# Side-chain changes in an antibody Fv modelled against a DUF5666 protein

The target is a DUF5666 domain-containing protein from Myxococcota, and the sequence used may represent a single domain of it.

Target sequence: MGRRMRLVAASSLGLGFGFGVALVPAVAQQEKAPQGEMEVTGPVTNLSGTCPSLQFTIATQQVTTDANTEFDDGTCDAIVNGLAVEVEGMVGSDGVLAAEEVDLKVD

Starting Fv sequences: VH: QVQLQESGPGLVQPSQSLSITCTVSGFSLTDSRVHWVRQSPGKGLEWLGVISKSGSTHYNAAFISRLSISKDNSKSQVFFKMNSLQTNDTAIYFCVRRSVISTEDVYWGQGTLVTVSA VL: DVLMTQTPLSLPVSLGDQASISCRSSQTLLSSNGNSNLEWYLQKPGQSPKLLIYKASNRASGVPDRFSGSGSGTDFTLKISRVEAADLGVYYCFQKLNGIGTFGGGTKLEIK

Computed backbone of the complex, before any changes:
Amino acid sequence: MGRRMRLVAASSLGLGFGFGVALVPAVAQQEKAPQGEMEVTGPVTNLSGTCPSLQFTIATQQVTTDANTEFDDGTCDAIVNGLAVEVEGMVGSDGVLAAEEVDLKVD
Amino acid sequence: QVQLQESGPGLVQPSQSLSITCTVSGFSLTDSRVHWVRQSPGKGLEWLGVISKSGSTHYNAAFISRLSISKDNSKSQVFFKMNSLQTNDTAIYFCVRRSVISTEDVYWGQGTLVTVSA
Amino acid sequence: DVLMTQTPLSLPVSLGDQASISCRSSQTLLSSNGNSNLEWYLQKPGQSPKLLIYKASNRASGVPDRFSGSGSGTDFTLKISRVEAADLGVYYCFQKLNGIGTFGGGTKLEIK
């Protein structure tokens, strides 16, 4: 059973009413985070590196990309701090999400 | 149960367009990528292109000028269109579901034979 | 444009032999996490291709352990330790750098 953990950066989470898919219990997410499949969505921060090999953070999740990463709805060069992205990949034992797909959420 | 089924015209004349529909079940097109691959006696397997979860496409450079891939998520259908067919485009055409994360999760359709003959 | 070169094009064997198939990429397939994203497929007559190996050395579910993949970067090998009749068919390597796929030219494994 592939345990996919979702992390959505809260920068645009404006709804607190009964939409309250208020945060998934933090304990369950911690148990899944370090080893396995992960999907994370949110704005890029702390961007460094040179395409296709980037490092950045989404909320508290460190992300790396490389030549094996597929970039959708834009190119690697379009990734800048503040851009919302969805990243799917595998989290290694170091806690870093090695991105297999980055979907750029441009308007 | 993941399934993909190609439906194509069978026989096409040179210079005409090919349209193939891939109908999928057992997964959502909003959660998976669908690739197109063909097999011919002279060239074996050739990768043609892909449509992503969001609808982005990437194409083999040799086909980009005459190939388009699109989809309708609500109908669970992926559409393959290739223009200006020649006899060397005779092949079995496959749609293939691949997961980005679970790279061993690869599911092929049964393929549809397209013959291009004058 | 990534070129994938397989050798040999035809590999005649006797049942029970070891078989070895080479695949070379014109560009490195090595990722920053240490994996090489190289896949091996087998297509038996009249069937769709079937994934054997992913990330150069991982066997797909249900693939016997007589299949092994090795290599990193640009040079990769598929070995079959004891060829069985069910292993006959055409083997392809595959890469997908930058979202663009390429198959190798294929290696036909056939009985001498």

The site is strongly acidic. Its strands carry E37, E70, D72, E88, E100, E101 and D103, along with T64 and M90, while loops supply D66, A67, N68, D73 and G74. Binder residues take the prefix H: (heavy chain) or L: (light chain), target residues have none, and numbering is sequential along each chain.

All structures and binding outcomes here come from prediction rather than measurement. Each variant makes one change to the incumbent, the best design up to that point, and is compared with it.

## L:N37F

L:N37, in CDR-L1, hydrogen bonds to N68 and lies against it. With phenylalanine here the design ranks about the same, and the incumbent stays. The ring still touches N68 but cannot make the hydrogen bond, and H:I101 picks up a contact with R4. That bond appears dispensable, or else the new packing offsets its loss.

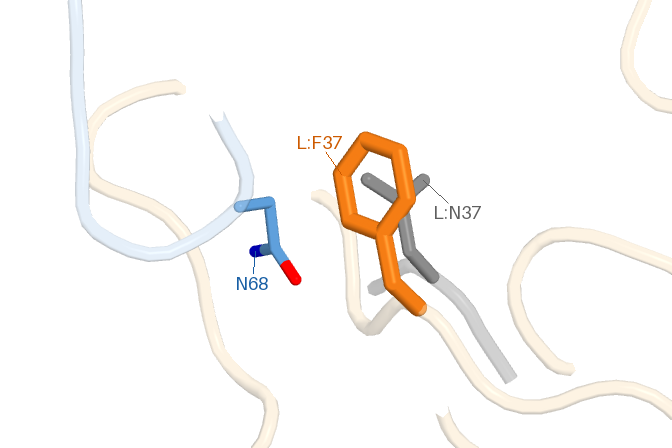
L:N37F beside N68, with the old side chain in gray, the new one in orange and target residues in blue. Throughout, dashed lines are the polar contacts of just the one model drawn; the discussion ignores those that don't recur across predictions.

## H:R33G

H:R33, in CDR-H1, rests on E70 and forms salt bridges with E70, D72 and E101. Glycine is favored by the calculation, and this variant becomes the incumbent.

H:G33 has no persistent target contact, but CDR-H2 gains several: H:S52 hydrogen bonds to D72, H:K53 pairs with E39, and H:H58 meets E70. L:N37 loses its hold on N68, and L:K55 its bridge to E100. Removing the bulky arginine may let CDR-H2 settle better against the strands, outweighing the lost charge pairs.

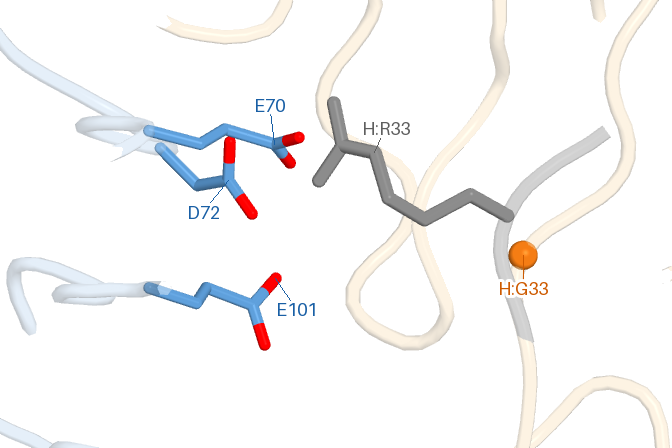
H:R33G with E70, D72 and E101.

## H:S54V

H:S54, in CDR-H2, hydrogen bonds to D73. Valine brings a large predicted loss and is not kept. It lies against D72 and D103, while H:S56 gains a hydrogen bond to D73. A branched, nonpolar side chain probably fits poorly among carboxylates, which it shields from water without offering them a partner.

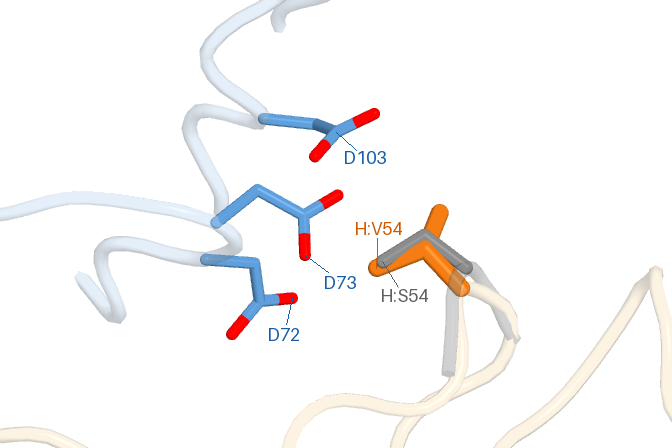
H:S54V with D72, D73 and D103.

## H:S54N

Asparagine replaces the same serine, the hydrogen-bond partner of D73. The variant ranks far worse, so serine remains. H:N54 touches D103 and bonds to it, and H:S56 again picks up D73. Polarity alone is evidently not enough, and the longer side chain may be drawn to a less useful partner in this background.

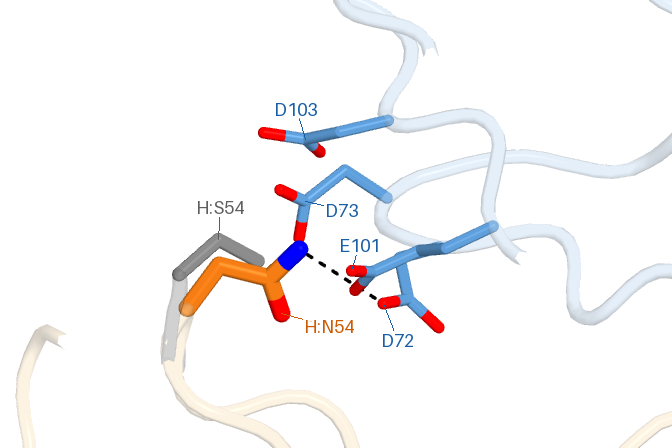
H:S54N with D72, D73, E101 and D103.

## H:I101K

H:I101, in CDR-H3, lies across E37, E88, G89, M90 and E100. Lysine is predicted to destabilize the complex greatly and is discarded.

The binder shifts on the target, and H:K101 retains only E88, with which it forms a salt bridge. H:K53 trades E39 and E88 for D103, and H:S54 moves its bond to the backbone of D73. One charge pair seems a poor exchange for broad nonpolar packing, even on an acidic surface.

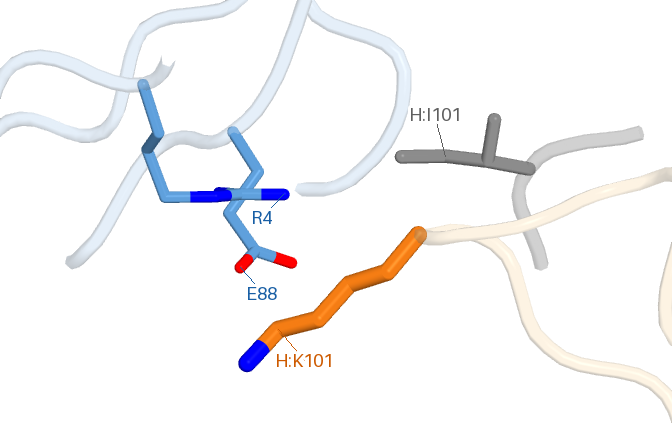
H:I101K with R4 and E88, showing the old binder superimposed on the new pose.

## L:S31Y

L:S31, in CDR-L1, only grazes D66 and N68. Tyrosine ranks worse, leaving the incumbent in place. The ring reaches N68 and E100, so the added contact does not translate into a predicted gain. A bulky group may hinder the loop's close approach to the target.

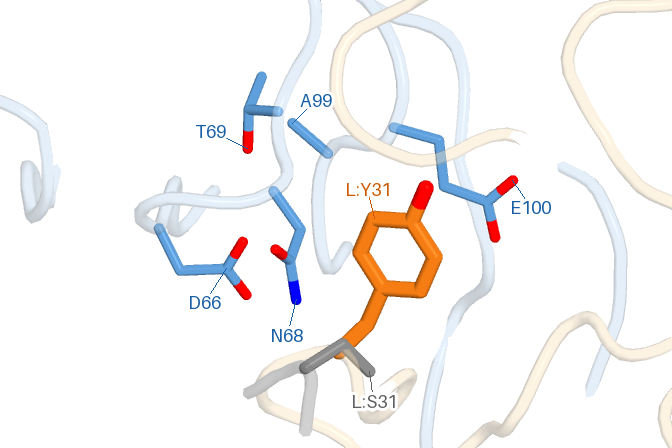
L:S31Y with D66, N68, A99 and E100.

## H:S56K

H:S56, in CDR-H2, sits against D72 and hydrogen bonds to the backbone of D73. Lysine is strongly disfavored by the calculation and is dropped. The variant yields no reliable bound arrangement, so contacts cannot explain the result. The nearby aspartates are not sufficient to make a positive charge useful here.

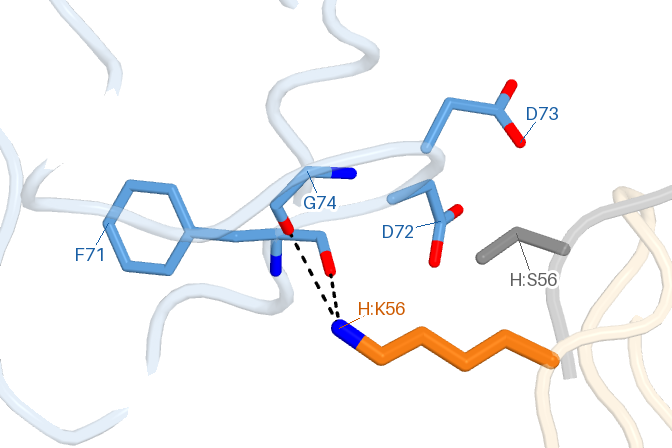
H:S56K with D72, D73 and G74.

## L:S32N

L:S32, in CDR-L1, hydrogen bonds to T64 and, through its own backbone, to D66. Asparagine gives a predicted gain and joins H:R33G in the incumbent.

L:N32 preserves both bonds, adds one to the backbone of T65 and packs against D66, although H:I101 loses touch with M90. The amide probably has the reach and the polar groups to extend the existing network without disturbing it.

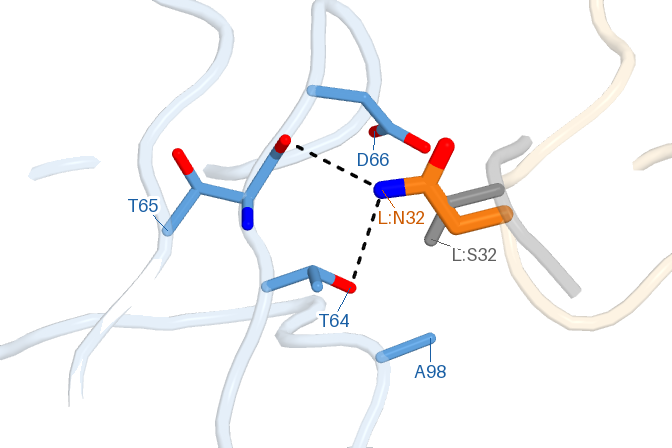
L:S32N with T64, T65 and D66.

## H:I101M

In the current incumbent, H:I101 contacts E37, E88 and G89, and its backbone hydrogen bonds to E100. Methionine leaves the ranking essentially unchanged and is not adopted. It covers the same residues, with packing replacing the bond to E100. Taken with the lysine result, this suggests that the position needs nonpolar bulk more than one exact shape.

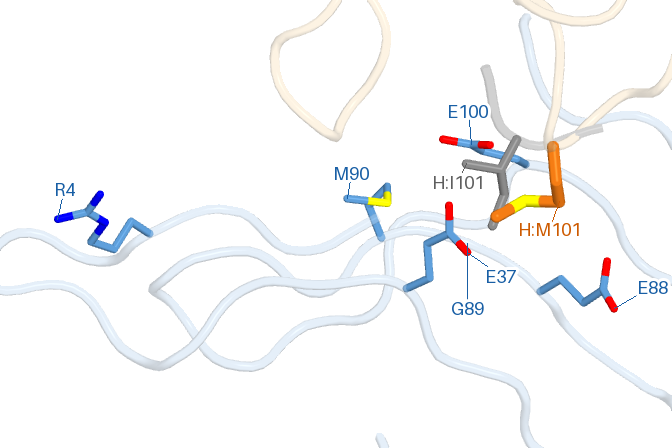
H:I101M with E37, E88, G89 and E100.

## H:S54N with L:N32 present

H:S54 still hydrogen bonds to D73, and asparagine now replaces it in the design carrying L:S32N. The two rank about equally, and the incumbent is retained.

This time H:N54 touches and bonds to both D72 and D73. H:K53 gains D103, H:S56 exchanges packing on D72 for a hydrogen bond, and H:V100 meets E70, while H:H58 loses E70 and D72. Staying on D73 may be why asparagine is tolerated here, though the contacts do not show how a light-chain change would bring that about.

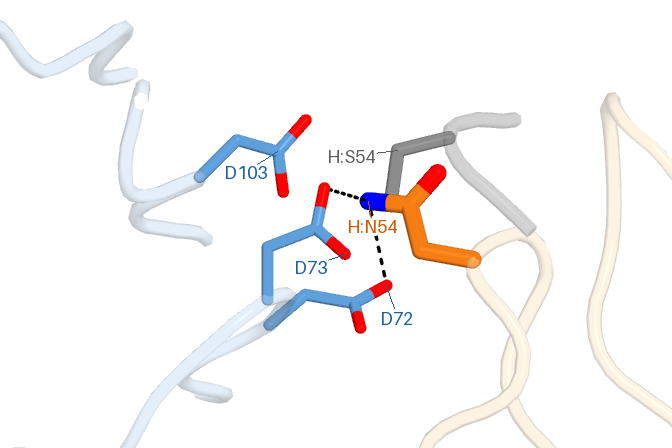
H:S54N with D72, D73 and D103.

## H:S54M

Methionine takes the place of H:S54 and its hydrogen bond to D73. The result is a predicted loss, and serine stays. H:M54 lies on D72 and D73 without bonding to either. H:K53 switches from E88 to D103, H:V100 gains E70, and H:S56 and H:H58 lose packing contacts. Across the variants at this position, a side chain able to bond to the D72–D73 pair seems to matter more than added surface.

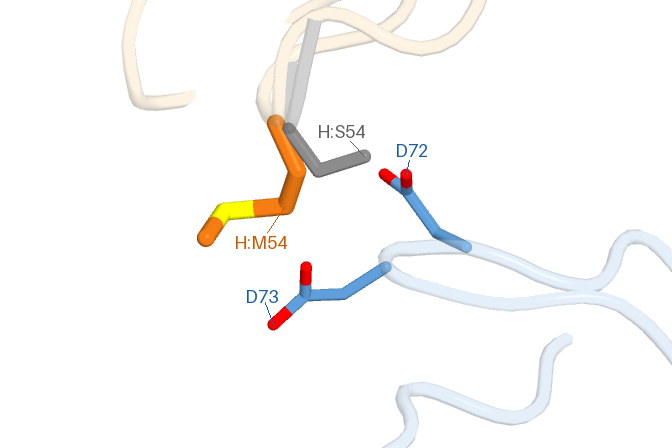
H:S54M with D72 and D73, showing the old binder superimposed on the new pose.

## H:S56M

H:S56 now touches D72 and D73 and bonds to the backbone of D73. Methionine is predicted to stabilize the complex and is carried forward with H:R33G and L:S32N.

H:M56 gives up the hydrogen bond but stretches along D72, D73 and G74. H:S54 moves from D73 to D72, bonding through both side chain and backbone, while H:K53 exchanges E88 for D103 and H:H58 leaves E70. A flexible, neutral chain can plausibly lie over the exposed glycine as its neighbor satisfies the aspartate. Since lysine is similarly long, its charged tip is the likelier cause of the earlier loss, although the backgrounds differ.

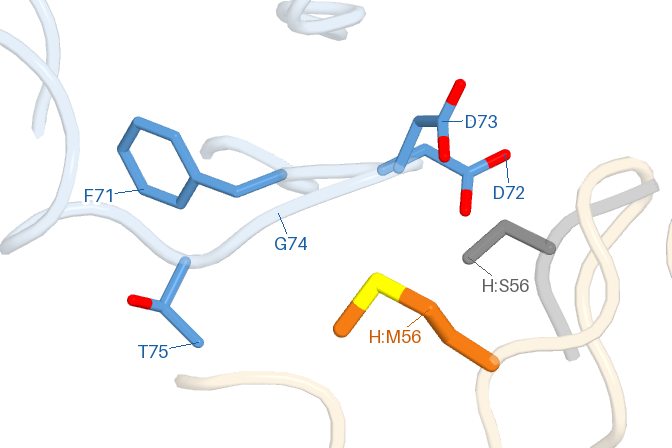
H:S56M with D72, D73 and G74.

## L:S31L

L:S31 rests against N68 in this incumbent. Leucine ranks far worse and is rejected. No dependable pose emerges, so there are no new contacts to interpret. As with tyrosine, excess bulk in a closely fitted polar loop is a possible cause.

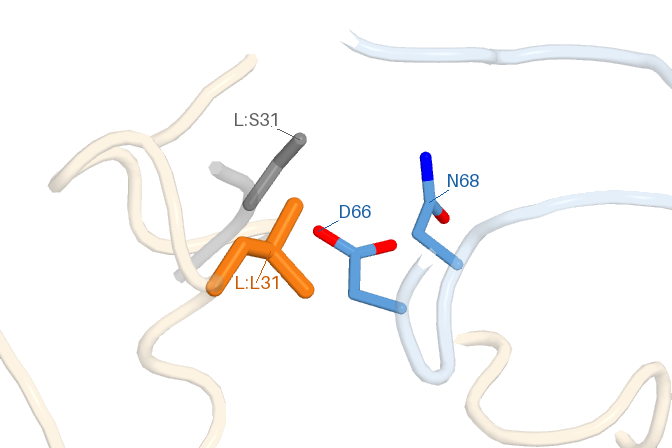
L:S31L with D66 and N68.

## L:S31R

Arginine is placed at the same position, where serine contacts N68. The calculation disfavors it, and the incumbent stands.

L:R31 touches D66 and N68, forms salt bridges with D66 and E100, and bonds to the backbone of A99. CDR-H3 also gains some packing, though H:V100 leaves E70. However, L:L29 and L:L30 both lose their backbone hydrogen bonds to N68. All three larger residues rank below serine, which suggests that a small side chain lets this loop seat properly.

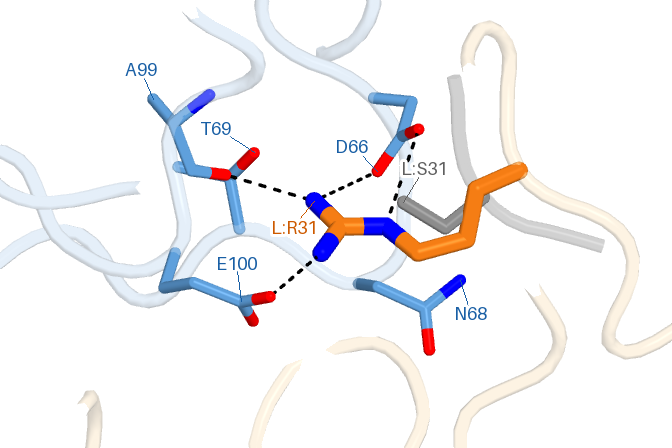
L:S31R with D66, N68, A99 and E100.

## L:L97N

L:L97, in CDR-L3, covers A67 and N68. Asparagine causes a large predicted loss and is not retained. L:N97 touches only A67, and the hydrogen bonds from L:L30 and L:N37 to N68 disappear. Leucine probably holds N68 in position for those polar partners.

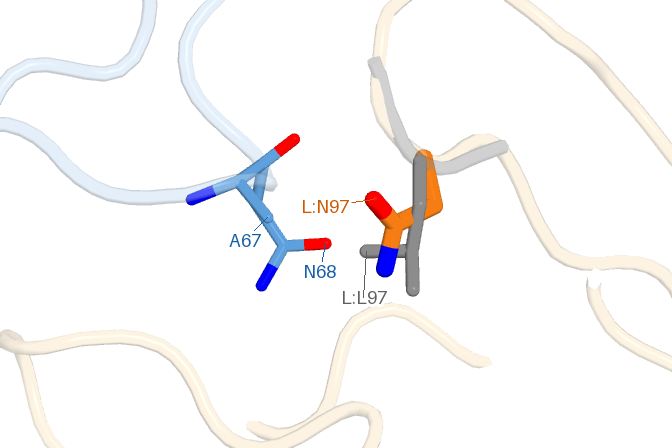
L:L97N with A67 and N68.

## The final design

The best design combines H:R33G, L:S32N and H:S56M. It ranks far better than the starting Fv, and its interface is predicted with confidence.

Final sequences: VH: QVQLQESGPGLVQPSQSLSITCTVSGFSLTDSGVHWVRQSPGKGLEWLGVISKSGMTHYNAAFISRLSISKDNSKSQVFFKMNSLQTNDTAIYFCVRRSVISTEDVYWGQGTLVTVSA VL: DVLMTQTPLSLPVSLGDQASISCRSSQTLLSNNGNSNLEWYLQKPGQSPKLLIYKASNRASGVPDRFSGSGSGTDFTLKISRVEAADLGVYYCFQKLNGIGTFGGGTKLEIK

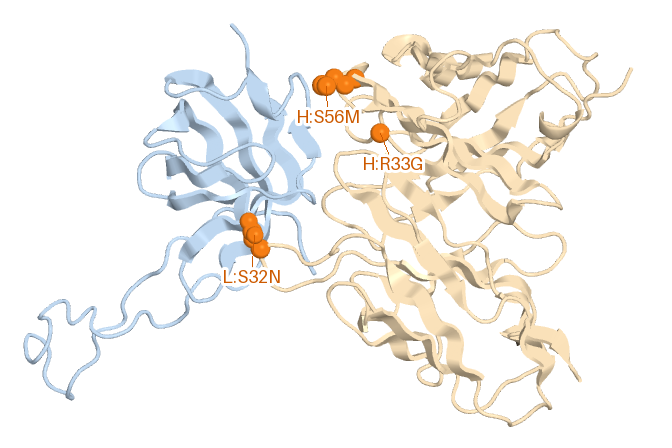
The final complex, with the target in pale blue, the binder in pale orange and side chains that differ from the start as orange spheres.

## What the predictions favor on this target

On the light chain, the predictions favor a close fit around T64–N68. The backbones of L:L29, L:L30 and L:N98 bond to N68 or A67, and L:N32 spans T64 to D66. This arrangement does best with a small residue at L:31 and nonpolar leucine at L:97, while L:37 tolerates phenylalanine in the starting background.

On the heavy chain, the calculation prefers glycine to arginine at H:33. H:S52 and H:S54 supply small hydrogen-bond donors to the D72–D73 region, and a flexible, neutral side chain at H:56 extends to G74. H:101 suits isoleucine or methionine, lying across E88 and E100.

Salt bridges persist from H:K53 to E101 and D103, from L:K55 to E100 and from L:K96 to E70, but none is tested directly. Every added positive charge, at H:56, H:101 or L:31, ranks worse despite the acidic site. The predictions argue against adding charge for its own sake, placing nonpolar groups at H:54, enlarging L:31 or weakening the packing on N68.